Engineer: The target is a helix-turn-helix domain-containing protein from Actinomadura: MTTQLRSPHEQVAEEVRALLARRRMSGRAAARQLGWTSDYMHRRLDGRTAFDVNDVTAIARLLDVPISALFAGLDSRDDQTRKTLIPDLDKPITQR

The starting nanobody, numbered sequentially along its chain, is: EVQLVESGGGLVQAGGSLRLSCVASGITISTSTMAWYRQPPGNERDWVATITRYNTYYADSVKGRFTVSRDNAKNTLYLQMNSLEPEDTATYYCWDFNSDIWGQGTLVTVSS

Computed backbone of the complex, before any changes:
């Protein structure tokens, strides 16, 4: 019934909510500090609209974290791809 | 209207265990982002744990000892606290991210 498909922007929103919760900061307070409307922030935090690149950059600065922290679950695919790839795919520049 | 009511606090010896409950009304807890905080006597409120729809997150000081969970049928958030230490003494609060509503807290005292 509720096998849930989770898009990248919903995963980012989940990480943003968790980071804000860790800092005792509501979405409304974060929006105020960023100069955003509460509605702009709310639509993105609940996953209806994606945070764009400028949004995630501003949030990372507000929270004093690297931008990669907002993409934590998404970065694991690169690691797993690298671990399962044949070593030849890791070779850098092809030489003549 | 959102209301959160914590319970389950009390006096416990070091090394013991305690489970806190946070009964929610006015929200559906199964998809909510919610957190536990604690306020030690004379100190600021500290983050303890967060539960989101898919994940749980813990402060380093409680990781491995505390577990946050929920019972969707009872609309209740739990904090299982094991291997309690005197520094875990605090008033524990639950908090709902979307509504920005806090419960009134439940006191946990860990004696040495």
């Amino acid at each position: 019934m509720t096998t849930q498909l989770r898009s990248p922007h919903e995963q980012v929103a989940e990480e943003v909510r968790a980071l804000l919760a860790r800092r005792r900061m509501s979405g409304r307070a974060a929006a105020r500090q960023l100069g955003w409307t509460s509605d702009y922030m709310h639509r993105r935090l609940d996953g209806r609209t994606a945070f764009d690149v400028n949004d995630v950059t501003a949030i990372a600065r507000l929270l004093d974290v690297p931008i990669s922290a907002l993409f934590a679950g998404l970065d694991s695919r690169d690691d797993q791809t690298r671990k399962t790839l044949i070593p030849d795919l890791d070779k850098p520049i092809t030489q003549r | 209207e959102v209301q959160l009511v914590e319970s389950g606090g009390g006096l416990v010896q070091a090394g013991g265990s305690l489970r806190l409950s946070c009964v929610a009304s006015g929200i559906t807890i199964s998809t909510s982002t919610m957190a536990w905080y604690r306020q030690p006597p004379g100190n600021e409120r500290d983050w303890v744990a967060t539960i989101t729809r898919y994940n749980t997150y813990y402060a380093d000081s409680v990781k491995g000892r505390f577990t946050v969970s929920r019972d969707n049928a009872k609309n209740t958030l739990y904090l299982q606290m094991n291997s309690l230490e005197p520094e875990d003494t605090a008033t524990y609060y639950c908090w709902d991210f979307n509504s920005d509503i806090w419960g009134q807290g439940t006191l946990v005292t860990v004696s040495s």

Analyst: All structures and binding outcomes here are predictions, with no measurements behind them.

Engineer: The first mutant changes the binder's CDR2 loop, Asn55 to Gly and Tyr57 to Phe. What happens?

Analyst: Predicted affinity falls sharply, so the starting design remains the baseline. There, Asn55 hydrogen-bonds to target Glu14, while Tyr57 bonds to target Glu15 and rests against Ala18. Neither new side chain can donate a hydrogen bond, which may explain the loss, but the mutant cannot be placed reliably on the target.

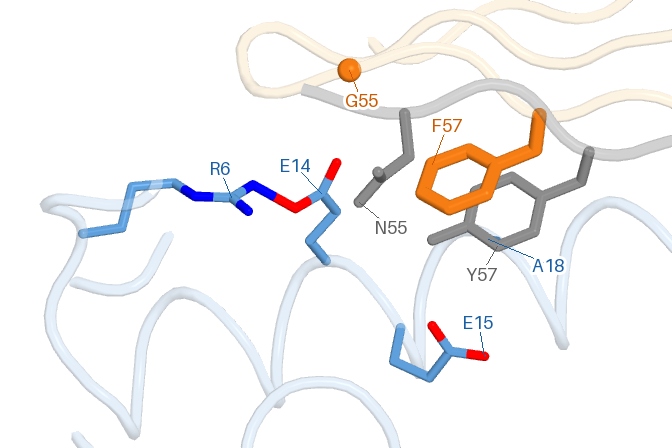
Binder Tyr57 to Phe and Asn55 to Gly, with old side chains in gray, new ones in orange and target Arg6, Glu14, Glu15 and Ala18 in blue. In every panel, a dashed line is a polar contact in that particular model; the text follows the consensus of the predictions, so the two can differ.

Engineer: What about Tyr54 to Arg and Asn55 to Ser in CDR2, with Asn98 to Asp in CDR3?

Analyst: This is a better predicted binder and becomes the baseline. Asn98 has no steady contact, whereas Asp98 forms a salt bridge with target Arg17. Arg54 lies against target Arg6 and Glu14 as the tyrosine does, but brings positive charge near Arg6, and Ser55 gives up the hydrogen bond to Glu14. The salt bridge is a plausible source of the gain, though it is not tested alone.

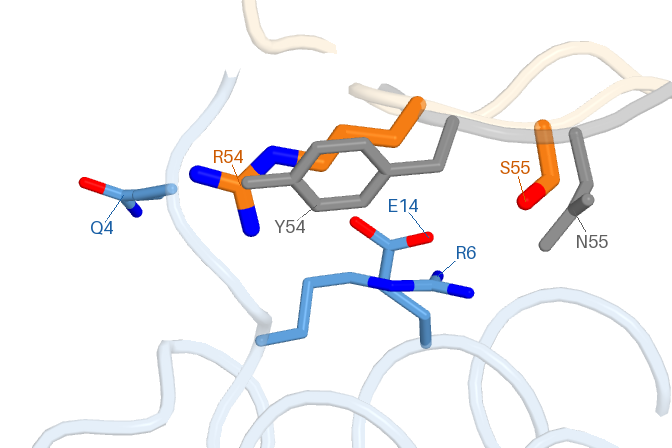
Binder Tyr54 to Arg and Asn55 to Ser, with target Gln4, Arg6 and Glu14.

Engineer: And Arg54 to Tyr, Ser55 to Asn and Asp98 to Gly?

Analyst: These are predicted to weaken binding. Tyr54 and Asn55 make hydrogen bonds to target Glu14, but glycine cannot pair with Arg17. That suggests the acid at 98 is useful in this setting, and the baseline keeps it.

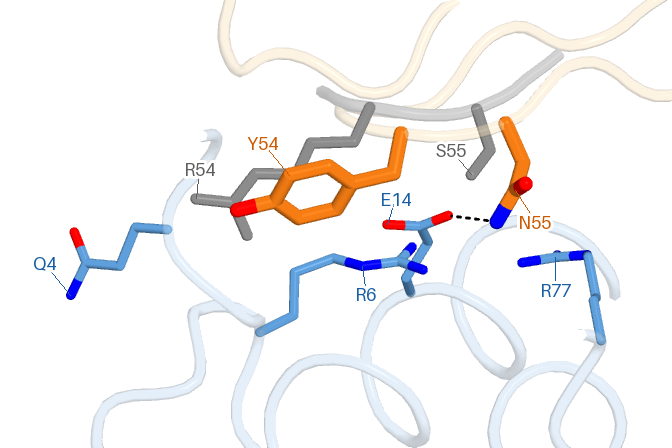
Binder Arg54 to Tyr and Ser55 to Asn, with target Arg6 and Glu14.

Engineer: How does Tyr57 to Ile fare with Phe97 to Lys in CDR3?

Analyst: The modelled interface deteriorates badly, leaving no dependable bound position. In the baseline, Phe97 nestles among target Arg17, Leu20, Ala21, Ser26, Gly27 and Leu45. Lysine would put a positive charge into this partly hydrophobic patch beside an arginine, and Ile57 cannot bond to target Glu15. Either could be responsible.

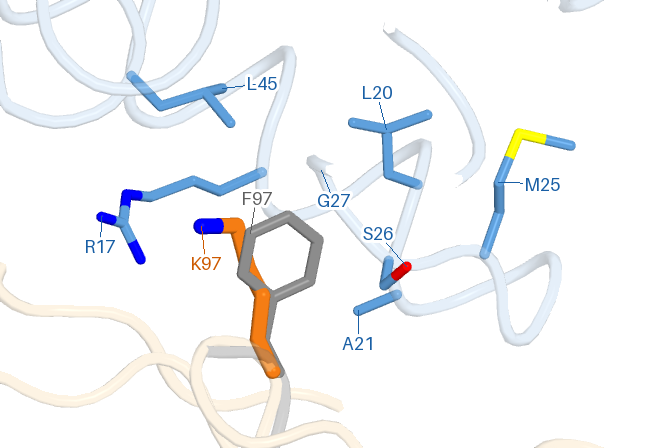
Binder Phe97 to Lys, overlaid on the baseline pose, with target Arg17, Leu20 and Leu45.

Engineer: What do Arg54 to His and Ser55 to Arg do?

Analyst: Predicted affinity rises greatly, and both join Asp98 in the baseline. His54 hydrogen-bonds to target Arg6 and Glu14, and backbone bonds to Glu14 appear at binder positions 53 and 54. Histidine is mostly neutral and can both donate and accept hydrogen bonds, so it probably suits this oppositely charged pair without arginine's repulsion. Arg55 only grazes target Glu14, Glu15 and Gly73.

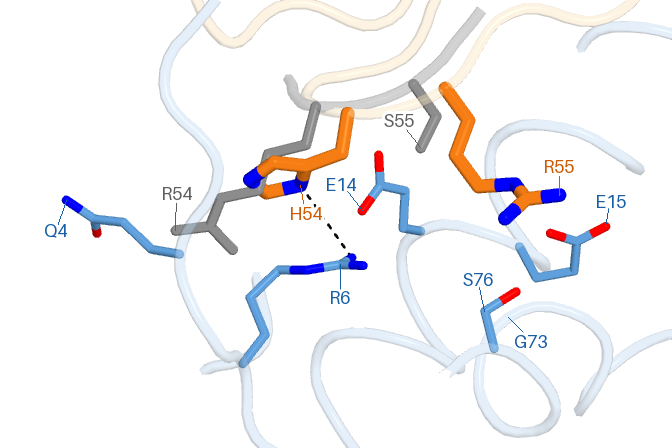
Binder Arg54 to His and Ser55 to Arg, with target Arg6, Glu14, Glu15 and Gly73.

Engineer: Suppose we take Thr33 to Lys in CDR1, with Trp95 to Asn and Phe97 to Leu in CDR3?

Analyst: That is a far poorer predicted binder, and its placement is uncertain. Thr33 sits against target Arg17, where lysine could be repelled. Trp95 covers target Ala21 and Met25, a nonpolar surface that small, polar asparagine would cover poorly, and leucine has less bulk than Phe97. These effects cannot be separated here.

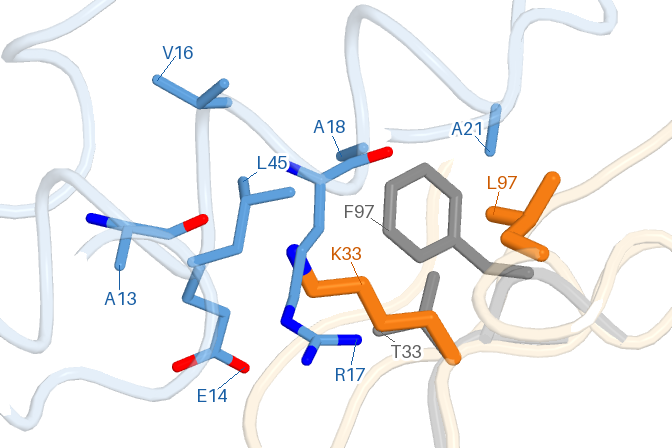
Binder Phe97 to Leu and Thr33 to Lys, overlaid on the baseline pose, with target Arg17, Ala21 and Leu45.

Engineer: And Phe97 to Leu with Tyr57 to Met?

Analyst: The pair is predicted to be harmful. Met57 still touches target Ala18 but loses the bond and packing with Glu15. Leu97 keeps target Arg17 and Ser26 but no longer reaches Leu20, Gly27 or Leu45. Losing either ring could account for the result.

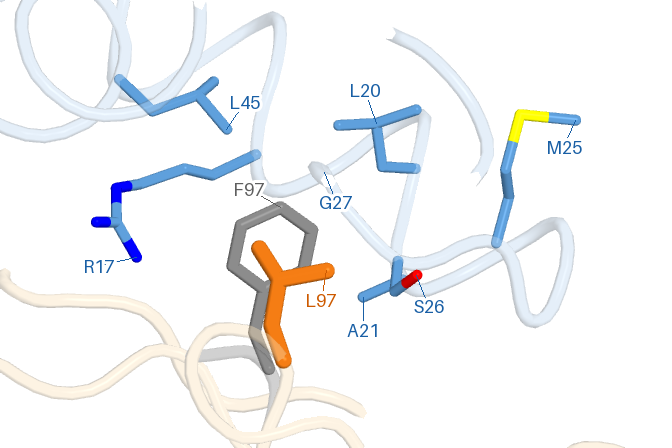
Binder Phe97 to Leu, with target Arg17, Leu20, Ser26, Gly27 and Leu45.

Engineer: What about His54 to Thr, Phe97 to Gln and, also in CDR3, Asp100 to Tyr?

Analyst: Predicted affinity falls steeply, and no trustworthy complex emerges. Threonine may be too short to span target Arg6 and Glu14, glutamine offers a polar amide to the target's leucines, and tyrosine adds bulk where Asp100 meets target Ser26.

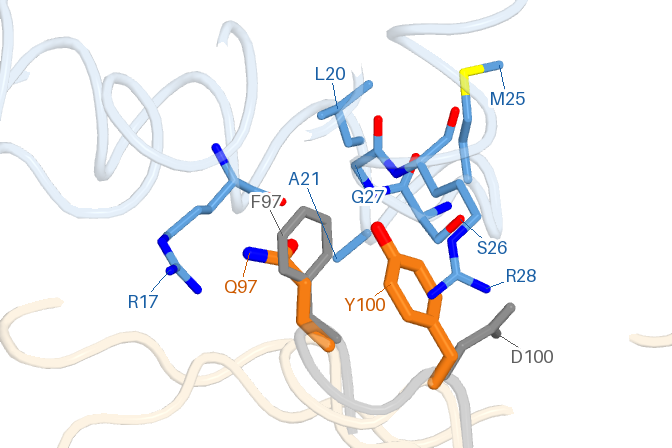
Binder Phe97 to Gln and Asp100 to Tyr, overlaid on the baseline pose, with target Arg17, Leu20 and Ser26.

Engineer: How about Thr33 to Ile, His54 to Arg and Phe97 to Val?

Analyst: Together they are predicted to weaken binding greatly. The new contacts cannot be read with confidence, but Arg54 presumably restores the repulsion with target Arg6, and valine would fill much less of the Phe97 site. The part played by Ile33 is unclear.

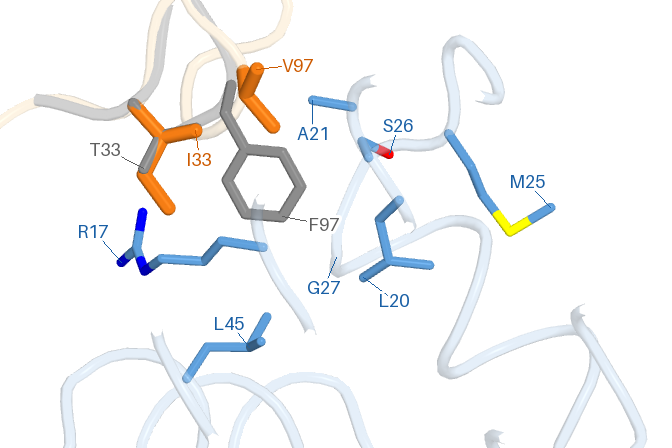
Binder Phe97 to Val and Thr33 to Ile, overlaid on the baseline pose, with target Arg17, Leu20 and Leu45.

Engineer: What follows from Thr33 to Val, His54 to Tyr and Asp98 to Asn?

Analyst: The modelled interface deteriorates severely, with no convincing docking. Asp98 lies near the like charge of target Asp46 but pairs with Arg17, and neutral asparagine cannot keep that salt bridge. Losing it together with the histidine may be too much, and Val33 could contribute.

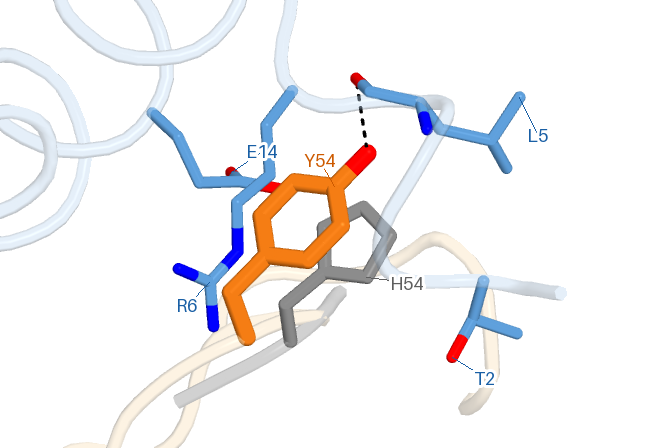
Binder His54 to Tyr, with target Arg6 and Glu14.

Engineer: Within CDR2, what about Thr52 to His, His54 to Glu and Tyr57 to Trp?

Analyst: This mutant is a poorer predicted binder. Salt bridges form from Glu54 to target Arg6 and from Arg55 to target Glu14. However, binder positions 52, 53 and 54 lose their hydrogen bonds to Glu14, Trp57 keeps only target Ala18, and binder Arg53 approaches the like charge of Arg6. The new charge pairs apparently do not repay those costs.

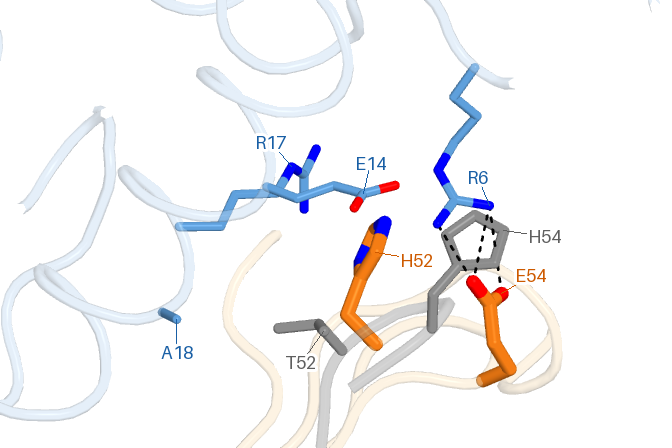
Binder His54 to Glu and Thr52 to His, with target Arg6, Glu14, Arg17 and Ala18.

Engineer: And Thr52 to Asn, Tyr57 to Glu and Asp100 to Gln?

Analyst: The combination is predicted to be very harmful, and the binder finds no reliable position. Glu57 would put an acid beside target Glu15, where tyrosine supplies a hydrogen bond, so repulsion is plausible. The other substitutions may disturb contacts with target Glu14, Ala18 and Ser26.

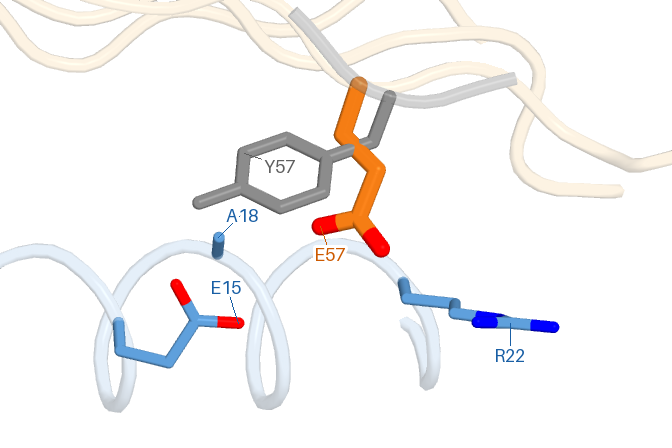
Binder Tyr57 to Glu, with target Glu15, Ala18 and Arg22.

Engineer: What happens with His54 to Tyr and Arg55 to Asn?

Analyst: Predicted affinity falls. Tyr54 keeps the packing and the backbone bond to target Glu14, but loses histidine's side-chain bonds to Arg6 and Glu14. Asn55 gains a bond to Glu14, which seems insufficient to compensate.

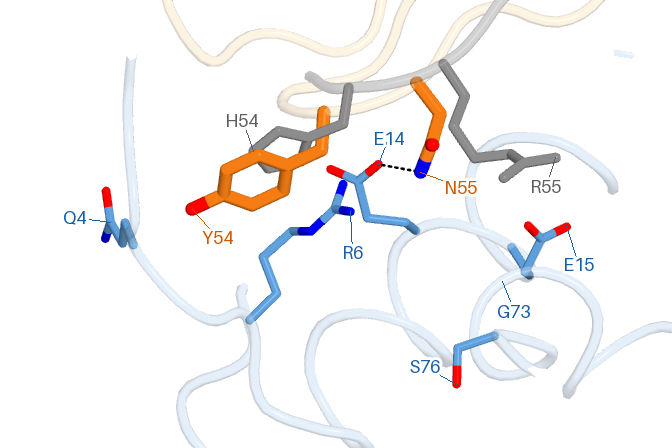
Binder His54 to Tyr and Arg55 to Asn, with target Arg6, Glu14 and Glu15.

Engineer: And His54 to Arg, Tyr57 to Arg and Phe97 to Val?

Analyst: That gives a much poorer predicted binder, with no credible bound arrangement. Arg57 could in principle pair with target Glu15, but the mutant removes the histidine bridging Arg6 and Glu14 and the rings lying on Ala18 and Leu20. No single substitution can be blamed.

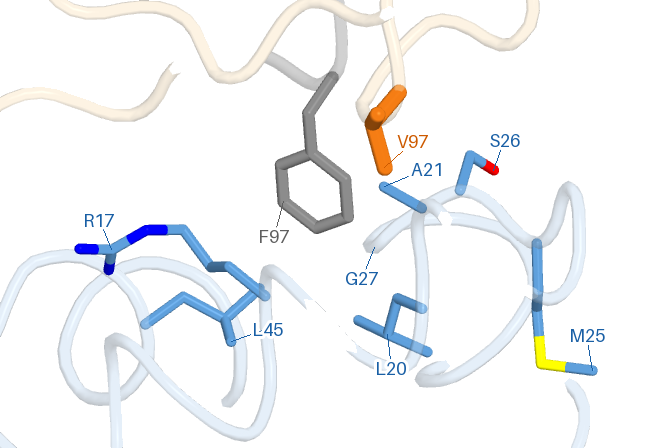
Binder Phe97 to Val, with target Arg17, Leu20, Ser26 and Leu45.

Engineer: How do Thr52 to Ile, Tyr57 to Trp and Asp98 to Ser fare?

Analyst: Predicted affinity is about unchanged, so the baseline stays. Ile52 loses the hydrogen bond to target Glu14 but adds packing on Arg17, Trp57 loses target Glu15, and Ser98 loses the salt bridge. Binder Arg53 and His54 give up their backbone bonds to Glu14, while Arg53 forms a salt bridge with it, despite nearing target Arg6. The gains may offset the losses, so Asp98 is not indispensable.

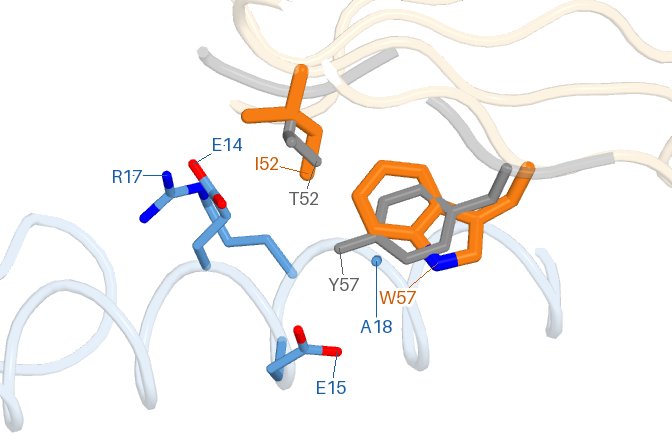
Binder Thr52 to Ile and Tyr57 to Trp, with target Glu14, Glu15, Arg17 and Ala18.

Engineer: What about Arg55 to Asn with Phe97 to Leu?

Analyst: The pair is predicted to be harmless, though it brings no gain and is not kept. Asn55, like arginine, only brushes target Glu14 and Glu15, and Leu97 again loses Leu20, Gly27 and Leu45, while binder Trp95 picks up target Arg24. This tolerance suggests that the earlier losses with Leu97 owe more to the accompanying substitutions, and that His54 matters more than Arg55.

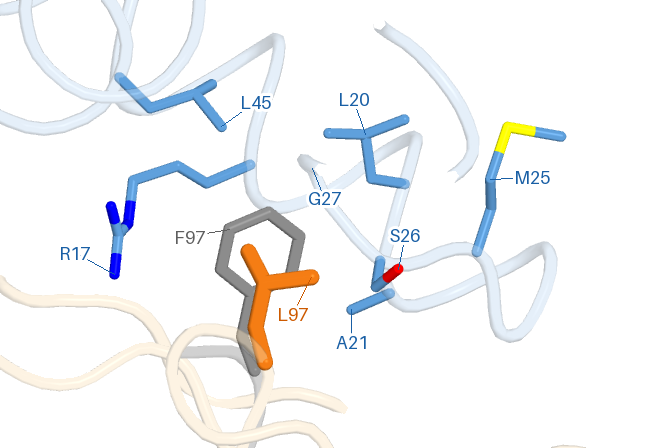
Binder Phe97 to Leu, with target Arg17, Leu20, Ser26 and Leu45.

Engineer: Which design is best overall?

Analyst: The one carrying His54, Arg55 and Asp98, a far better predicted binder than the start, with a moderately confident interface: EVQLVESGGGLVQAGGSLRLSCVASGITISTSTMAWYRQPPGNERDWVATITRHRTYYADSVKGRFTVSRDNAKNTLYLQMNSLEPEDTATYYCWDFDSDIWGQGTLVTVSS

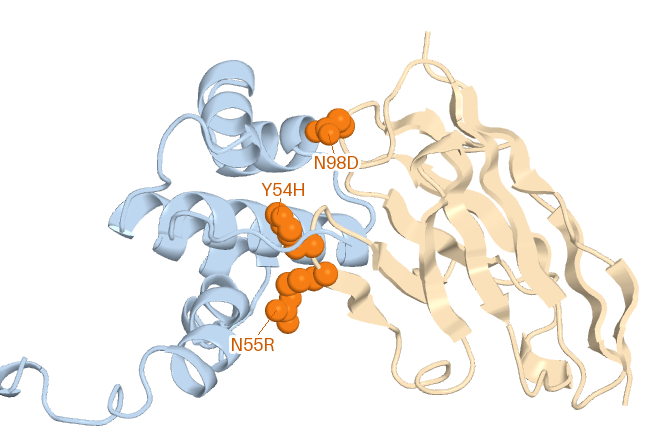
The final complex, with the target pale blue, the binder pale orange and side chains that differ from the start as orange spheres.

Engineer: What does this target want from a binder?

Analyst: In CDR2, the predictions favor histidine at 54, hydrogen-bonding to both target Arg6 and Glu14, and tyrosine at 57, against target Glu15 and Ala18. Position 55 is more permissive, and Ile52 and Trp57 are tolerated in one combination. In CDR3, they favor a sizeable hydrophobic residue at 97, phenylalanine or perhaps leucine, and an acid at 98 facing target Arg17, although other contacts may replace it. Binder Thr33, Trp95 and framework Tyr37 and Trp47 also meet the target, but none is tested alone.

The combinations to avoid put small or polar residues at 97, charges at 57, or lysine beside target Arg17, or strip several contacts at once. Since every mutant carries more than one substitution, each of these preferences remains an inference.